# Substitutions in a minibinder against a rattlesnake metalloproteinase domain

The starting design is an 83-residue minibinder that lies along an exposed strand of its target, the peptidase M12B domain of zinc metalloproteinase-disintegrin-like 3a from Crotalus adamanteus. All structures and binding outcomes described here are computational estimates, and none has been measured.

Target sequence: RYVELVIVADHGMFTKYNRNLTEVKTWVYEIVNTLNEIYRYLYIRVALVGLEIWSDGDLSNVTLSSGNTLDSFGEWRKRDLLRRKRHDNAQLLTAIDFSGNTIGRASIANMCDPKYSTGIVQDHSPINLLVAVTMAHEMGHNLGLHHDGKSCTCGDYICIMNATLSHQHSKYFSNCSYNQYWDYINTYTPKCILNEP

Starting design: QLIRIRLVPSNGNDPDSDNYNIFIDFDDPPRQRAGETDEEYLRRINSEEDDDGVGYSLWMREEDYNKLSPEEQKELEEEDKRR

Structure prediction before any mutation:
């Protein structure tokens, strides 16, 4: 399985990284390398097919409301990005500090959907691994994964789909996530991820 | 290592915009021809029209791009718009 991913870094990200396109690109490369380590467990390869940097200004509404931000990003992705670059999933990386202690948001079980195969991820930590785990978590929602319950385990670690983030967070999906992914694939058969890049 | 830089109008669908966001496209570059120097190769692939119609694009070596300051990267965008 392949997920052809576009990452969009908003204007806030560009500014946060000293208006330096190379710094943003390097940060994103590290995130994607970690995504591939994480998604190996599900036999998924993540191909970064594009990186958009809103160096001049945001093209969707980025607000303190994560719900409104996600909806605006999905609508823009459907109307604009998807028309000029073929891809399976898009993730917004933003420097905004969402209200309500939210660090990411995505719709569940909507991989390949023109609007809803999207997530938003706050650049909430100077530790790249923690931002990467957050993006893996949001992309996991797009792939049909729910938050882990009490019976879900990945050994003695904090799993990717845990509802809360920890600085000791692991790169492992739980047994529940593994089963939920295969149930999603068998039920909905998201065809866009079956192609080789 | 070559990367493709695309200029995306920052004010929506205005094709006459003077302001651009950046899209780094990770498509594979065209093949270098037998006997073609690196300079001839870059000149050739950068003279080819972009058939999708979305802004201008420029192929360059990633190492050369990384050496540019943020201001120089913006200047490269404007040069690409002119040809």

Binder residues I22, I24 and F26, in and just beyond the second strand, pair through their backbones with target I53, L51 and V49. On one side, the binder's second and third helices meet a target helix bearing L21, T22, K25 and Y29. On the other, binder F23, D25 and D27 reach target K85. Each variant is compared with the parent sequence, meaning the best design up to that point.

## S10L + Y65F + N66D

Predicted affinity following S10L + Y65F + N66D, with the starting design as reference, increases greatly. Binder D66 turns a hydrogen bond with target K25 into a salt bridge, while F65 keeps the ring against target L21 and K25. Binder L10 gives up serine's hydrogen bond to target D56. Charge pairing beside a less polar ring plausibly suits the target helix, although the contributions are not separated. All three substitutions are carried forward.

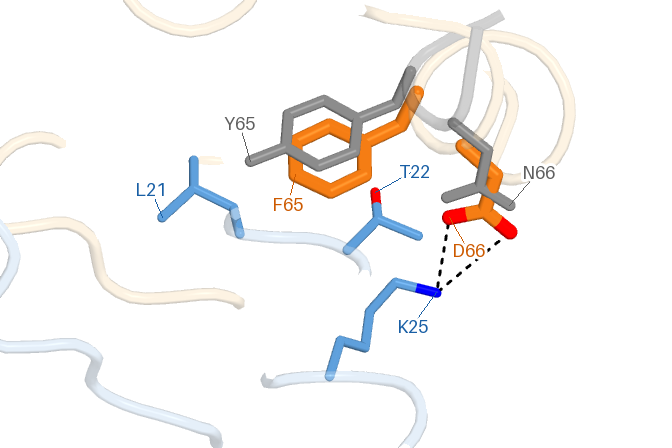
Y65F and N66D beside target L21, T22 and K25, with old side chains in gray, new ones in orange and target residues in blue. In every panel, a dashed line is a polar contact in that particular model; the text goes by what most predictions agree on, which may be fewer bonds.

## L10Y

It seems that L10Y, when placed in the parent sequence, is inconsequential for predicted binding. Leucine only grazes target D56, G57 and L59, whereas tyrosine rests against D56 and L59. Extra contact with this largely polar loop apparently brings little, and leucine stays.

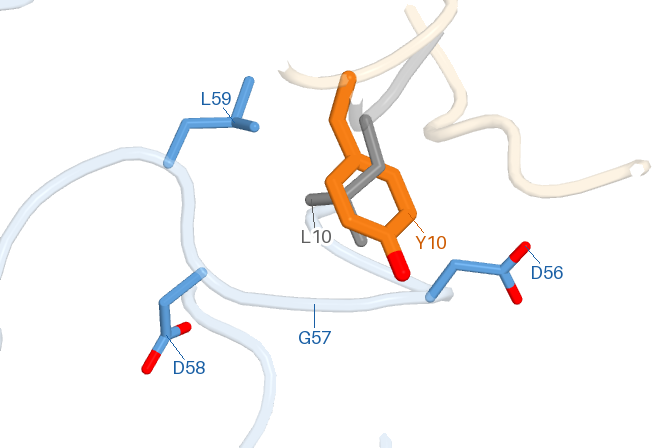
L10Y beside target D56, G57, D58 and L59.

## L10S + Q73K

Following L10S + Q73K, the binder is expected to hold the target slightly less tightly. Serine recovers its hydrogen bond to target D56. Lysine bonds to target T22 but forfeits glutamine's hydrogen bonds to target N20 and the L21 backbone, and binder P70 leaves N20. These losses may outweigh the gains, and neither substitution is kept.

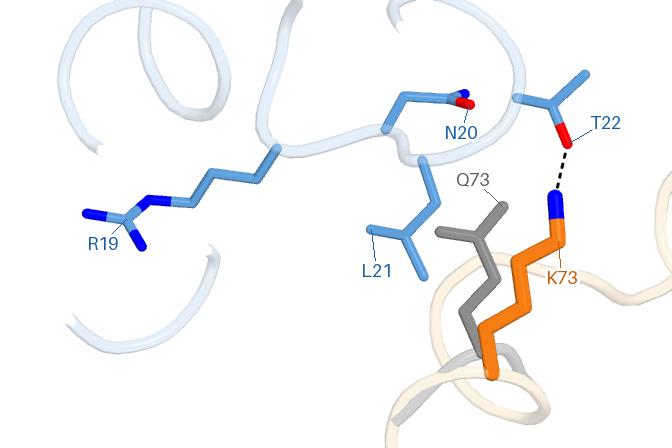
Q73K beside target R19, N20, L21 and T22.

## E49D + Q73K

Here E49D + Q73K is evaluated, and the result is a looser predicted binder than the parent sequence. Binder position 49 has no stable target contact with either acid. Binder K73 again exchanges the bonds to target N20 and L21 for one to T22, and a new salt bridge from binder K74 to target D56 appears not to compensate. The contacts do not explain why this decline exceeds the preceding one. The pair is dropped.

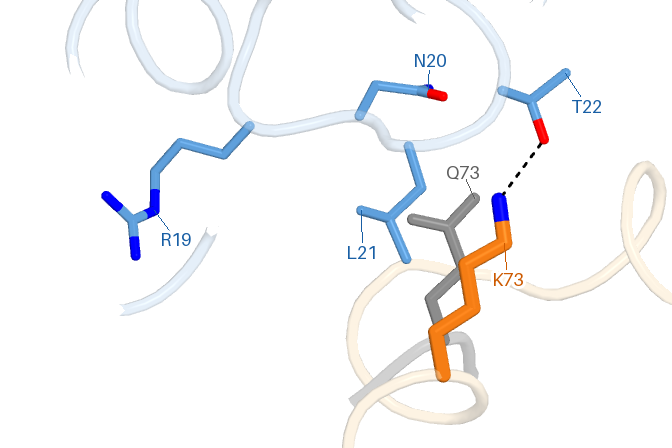
Q73K with target residues R19 through T22.

## Q73K

Modelled affinity following Q73K alone decreases slightly relative to the parent sequence. This time lysine turns toward another loop, forming a hydrogen bond with target S55 and a salt bridge with target D56. Wherever the lysine settles, glutamine's bonds at the start of the target helix are lost, as is the contact of binder P70 with target N20. The neutral amide seems better suited here and is retained.

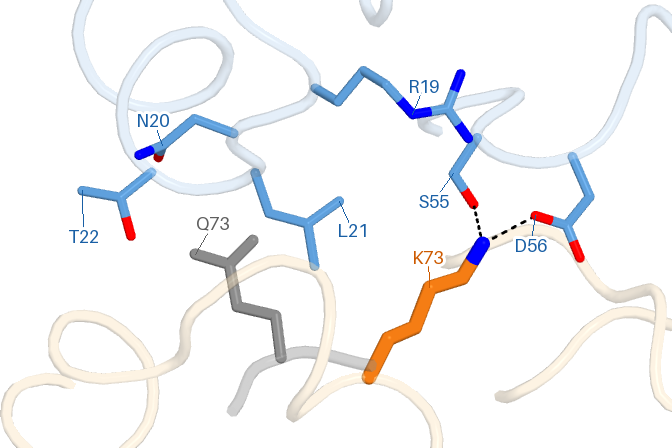
Q73K with target R19 through T22, S55 and D56.

## Y20H

Placed in the parent sequence, Y20H appears to make little difference to computed binding. Either ring only brushes target S55 and D56, so there is probably little side-chain interaction to gain or lose. A hydrogen bond appears between binder E77 and target S55 without evident benefit. Tyrosine remains.

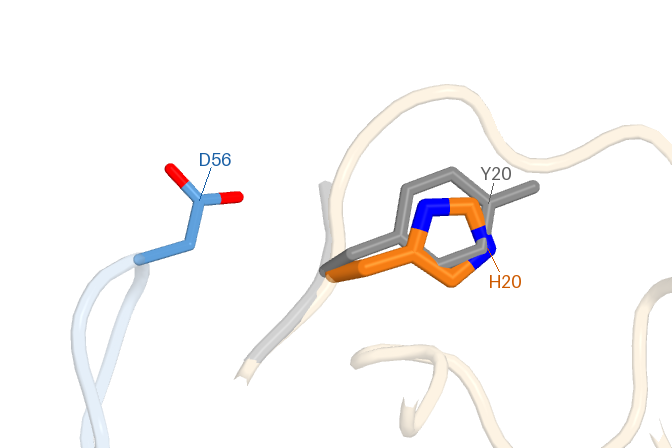
Y20H beside target D56.

## Q73V

Following Q73V, the binder is predicted to bind less tightly. The short, nonpolar valine scarcely reaches target L21 and cannot reproduce glutamine's hydrogen bonds to that residue's backbone or to target N20. Binder P70 also loses N20, and binder R4 approaches the like charge of target K85. Poorer anchoring of the third helix is a likely cause, and the substitution is not kept.

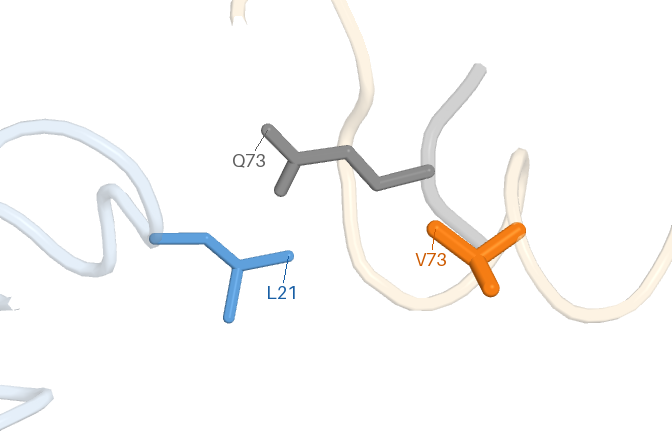
Q73V near target L21, with the old binder superimposed on the new pose.

## E77L

The substitution under evaluation is E77L, and it yields a slightly tighter predicted binder than the parent sequence. Glutamate has no persistent target contact, while leucine lightly touches target L21. Nearby, binder Q73 moves a hydrogen bond from target N20 to T22, and binder F65 eases away from target L21 and K25. A nonpolar neighbor may suit L21, though such mixed changes leave the cause uncertain. E77L joins the parent sequence.

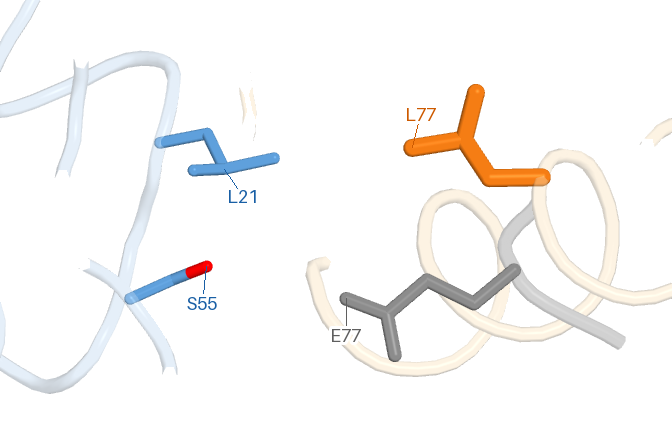
E77L beside target L21 and S55.

## F65Y + D66N

Computed affinity following F65Y + D66N falls sharply against the parent sequence. Binder Y65 lies against target L21 and binder N66 still bonds to target T22, but the salt bridge with target K25 reverts to a hydrogen bond. Binder E62 also stops packing against K25. Because this reversal leaves binder L10 in place, it supports positions 65 and 66 as the source of the first variant's gain, without distinguishing between them. F65 and D66 stay.

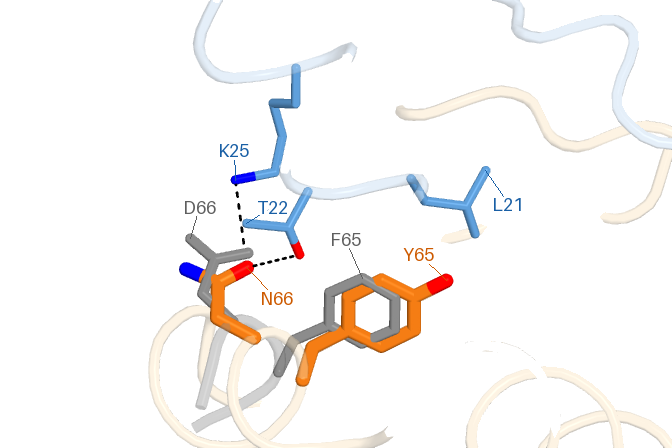
D66N and F65Y beside target L21, T22 and K25.

## F23W + Q73V

It seems that F23W + Q73V is roughly neutral for predicted binding. Tryptophan keeps phenylalanine's contacts with target G50, L51, E52 and K85 and extends to target V6 and L81, while valine loses glutamine's hydrogen bond to target T22. Since Q73V alone is unfavorable in an earlier parent sequence, the larger ring may be offsetting a cost, but F23W is not tested alone. Neither is adopted.

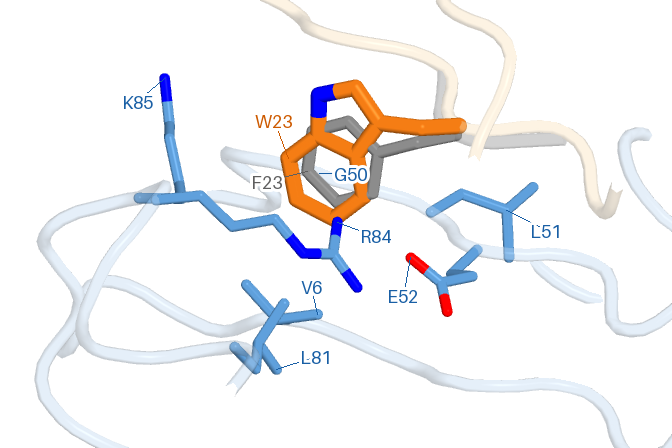
F23W among target V6, G50, L51, E52, L81, R84 and K85.

## N19S + D80I

Following N19S + D80I, the binder is expected to bind the target more tightly. Direct contacts do not explain this: binder position 19 only skims target D56 before and after, and position 80 makes no lasting contact. Elsewhere, binder R6 gains a hydrogen bond to the backbone of target R84, and the backbone of binder Y20 gains one to target D56. A small adjustment in how the binder sits is possible, with neither substitution individually credited. Both are carried forward.

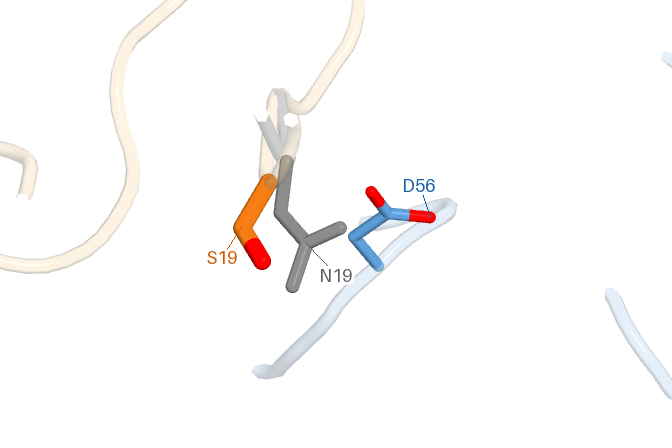
N19S beside target D56.

## N21F

With N21F under evaluation, the modelled binder is looser than the parent sequence. Asparagine hydrogen-bonds to the backbone of target S55, D56 and G57. Phenylalanine keeps the contact with target W54 and adds E52, L59 and R84, but its ring cannot supply those bonds. Satisfying the loop backbone appears to matter more than covering extra surface, and asparagine is retained.

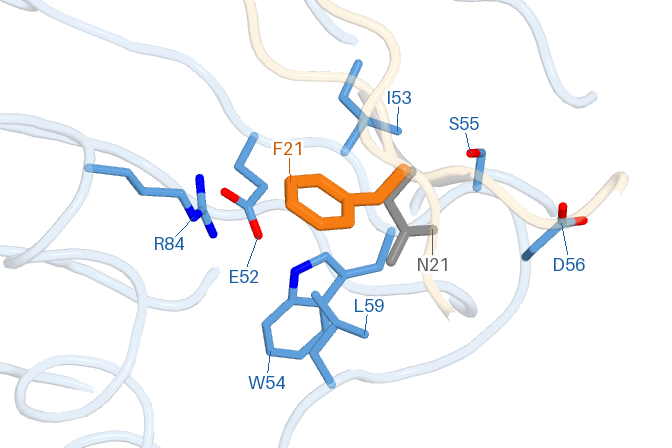
N21F beside target E52 through D56, L59 and R84.

## R6W + N11Y + I22W

Predicted affinity following R6W + N11Y + I22W decreases relative to the parent sequence. Binder W6 loses arginine's hydrogen bond to the backbone of target R84, though it also removes a like charge near target K85. Binder position 11 still has no stable contact, and W22 preserves both the packing against target L21 and the pairing with target I53. The lost bond or the added bulk could be responsible. None is kept.

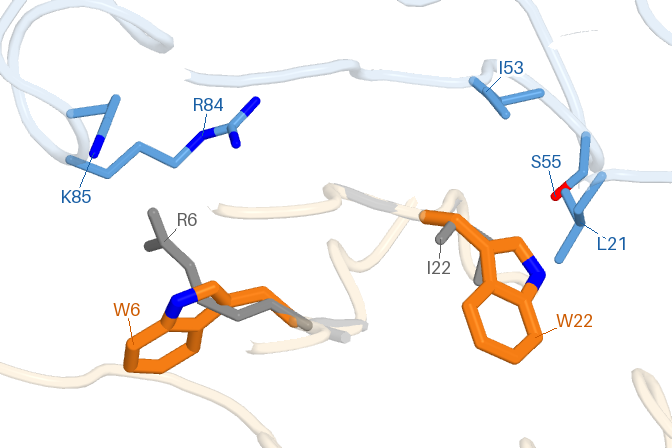
I22W and R6W with target L21, I53, S55, R84 and K85.

## I22L + F65Y + D66H

In the parent sequence, I22L + F65Y + D66H appears strongly unfavorable to modelled binding. Binder L22 maintains the strand pairing and the contact with target L21. Binder Y65, however, loses the ring's contact with target K25, and H66 offers that lysine a hydrogen bond in place of a salt bridge while leaving target T22. The resemblance to F65Y + D66N suggests that a weaker hold on K25 is again the cause. The set is discarded.

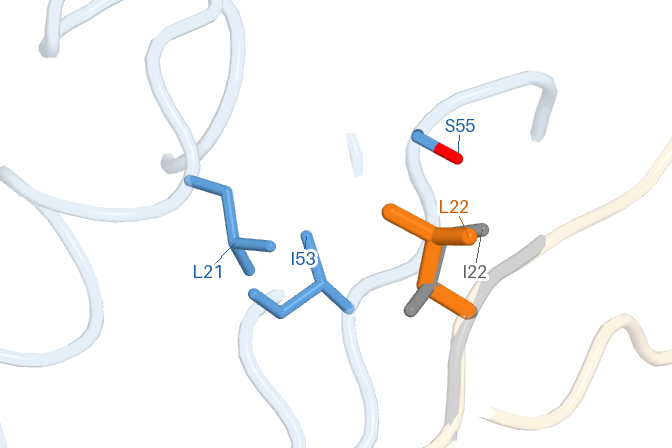
I22L beside target L21, I53 and S55.

## Q32R + L42R

Following Q32R + L42R, the binder is predicted to hold the target less tightly. Neither binder position has a steady target contact before or after, so the contacts offer no clear explanation. Placing a charge where the first helix has a leucine might disturb the binder's own fold, but this is conjecture. The parent sequence is unchanged.

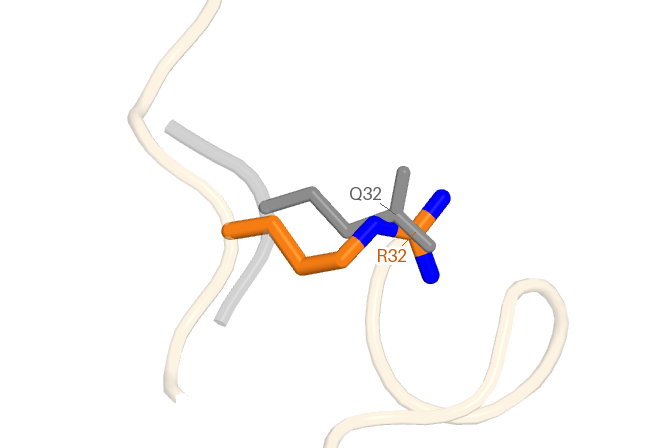
Q32R, with no target residue close enough to be drawn.

## E62M + D66Q + Q73F

The combination evaluated is E62M + D66Q + Q73F, and it gives a far looser predicted binder than the parent sequence. Binder M62 and Q66 lose the salt bridges to target K25, and M62 also loses the hydrogen bond to target Y29. Binder F73 still lies against target L21 but lacks glutamine's bonds to N20, T22 and the L21 backbone. Stripping the target helix of these polar partners probably accounts for the decline, and none of the substitutions is retained.

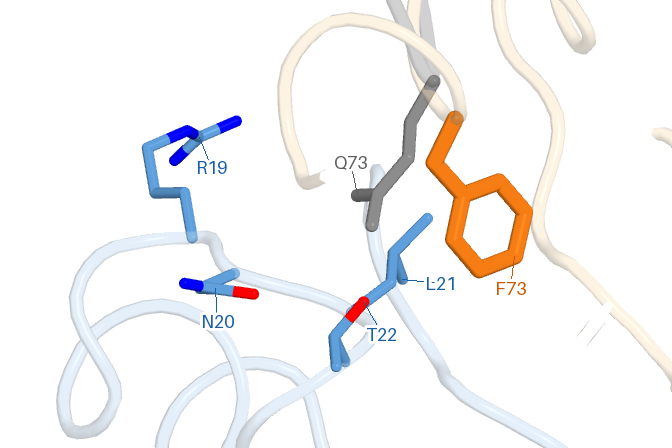
Q73F beside target R19, N20, L21 and T22.

## D25T

Computed affinity following D25T is essentially maintained. Threonine rests against target K85 where aspartate forms a salt bridge. That charge pair seems dispensable, perhaps because binder D27 also pairs with the lysine. With no clear gain, aspartate stays.

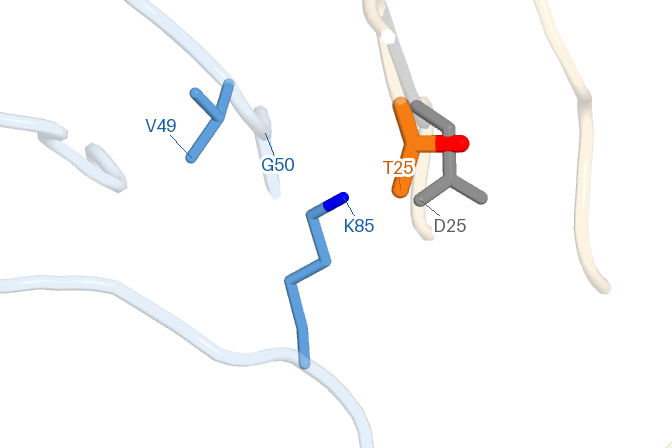
D25T beside target V49, G50 and K85.

## The resulting design and the target's preferences

The best design of the series carries S10L + N19S + Y65F + N66D + E77L + D80I. It is predicted to bind far more tightly than the starting design, and its interface is modelled with confidence.

Final design: QLIRIRLVPLNGNDPDSDSYNIFIDFDDPPRQRAGETDEEYLRRINSEEDDDGVGYSLWMREEDFDKLSPEEQKELLEEIKRR

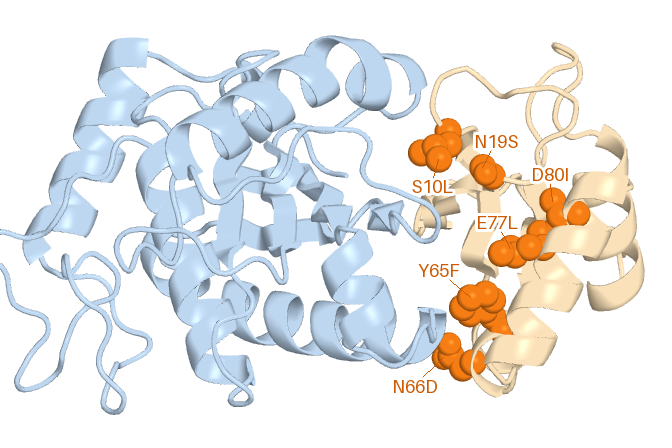
The whole final complex, with the target in pale blue, the binder in pale orange and side chains that differ from the start as orange spheres.

The predictions favor a binder that pairs its backbone with target V49, L51 and I53, with aromatic residues at binder positions 23 and 26 covering the adjacent surface. At binder position 21, a small amide that bonds to the backbone of target S55 through G57 is preferred to a phenyl ring.

The largest predicted effects involve the target helix around K25. The favored arrangement has acids at binder positions 62 and 66 and phenylalanine at 65, although these are changed only in combination. Glutamine at binder position 73 supplies hydrogen bonds at the start of that helix, and leucine at 77 adds a slight benefit near target L21. Binder S19 and I80 are favored as a pair, for reasons the contacts leave open.

Binder positions 10, 20 and 25 tolerate the single substitutions tried. The predictions argue against neutralizing the acids facing target K25, against lysine or valine alone at binder position 73, against trading hydrogen bonds to the target backbone for hydrophobic bulk, and against assuming that residues outside the interface can be changed freely.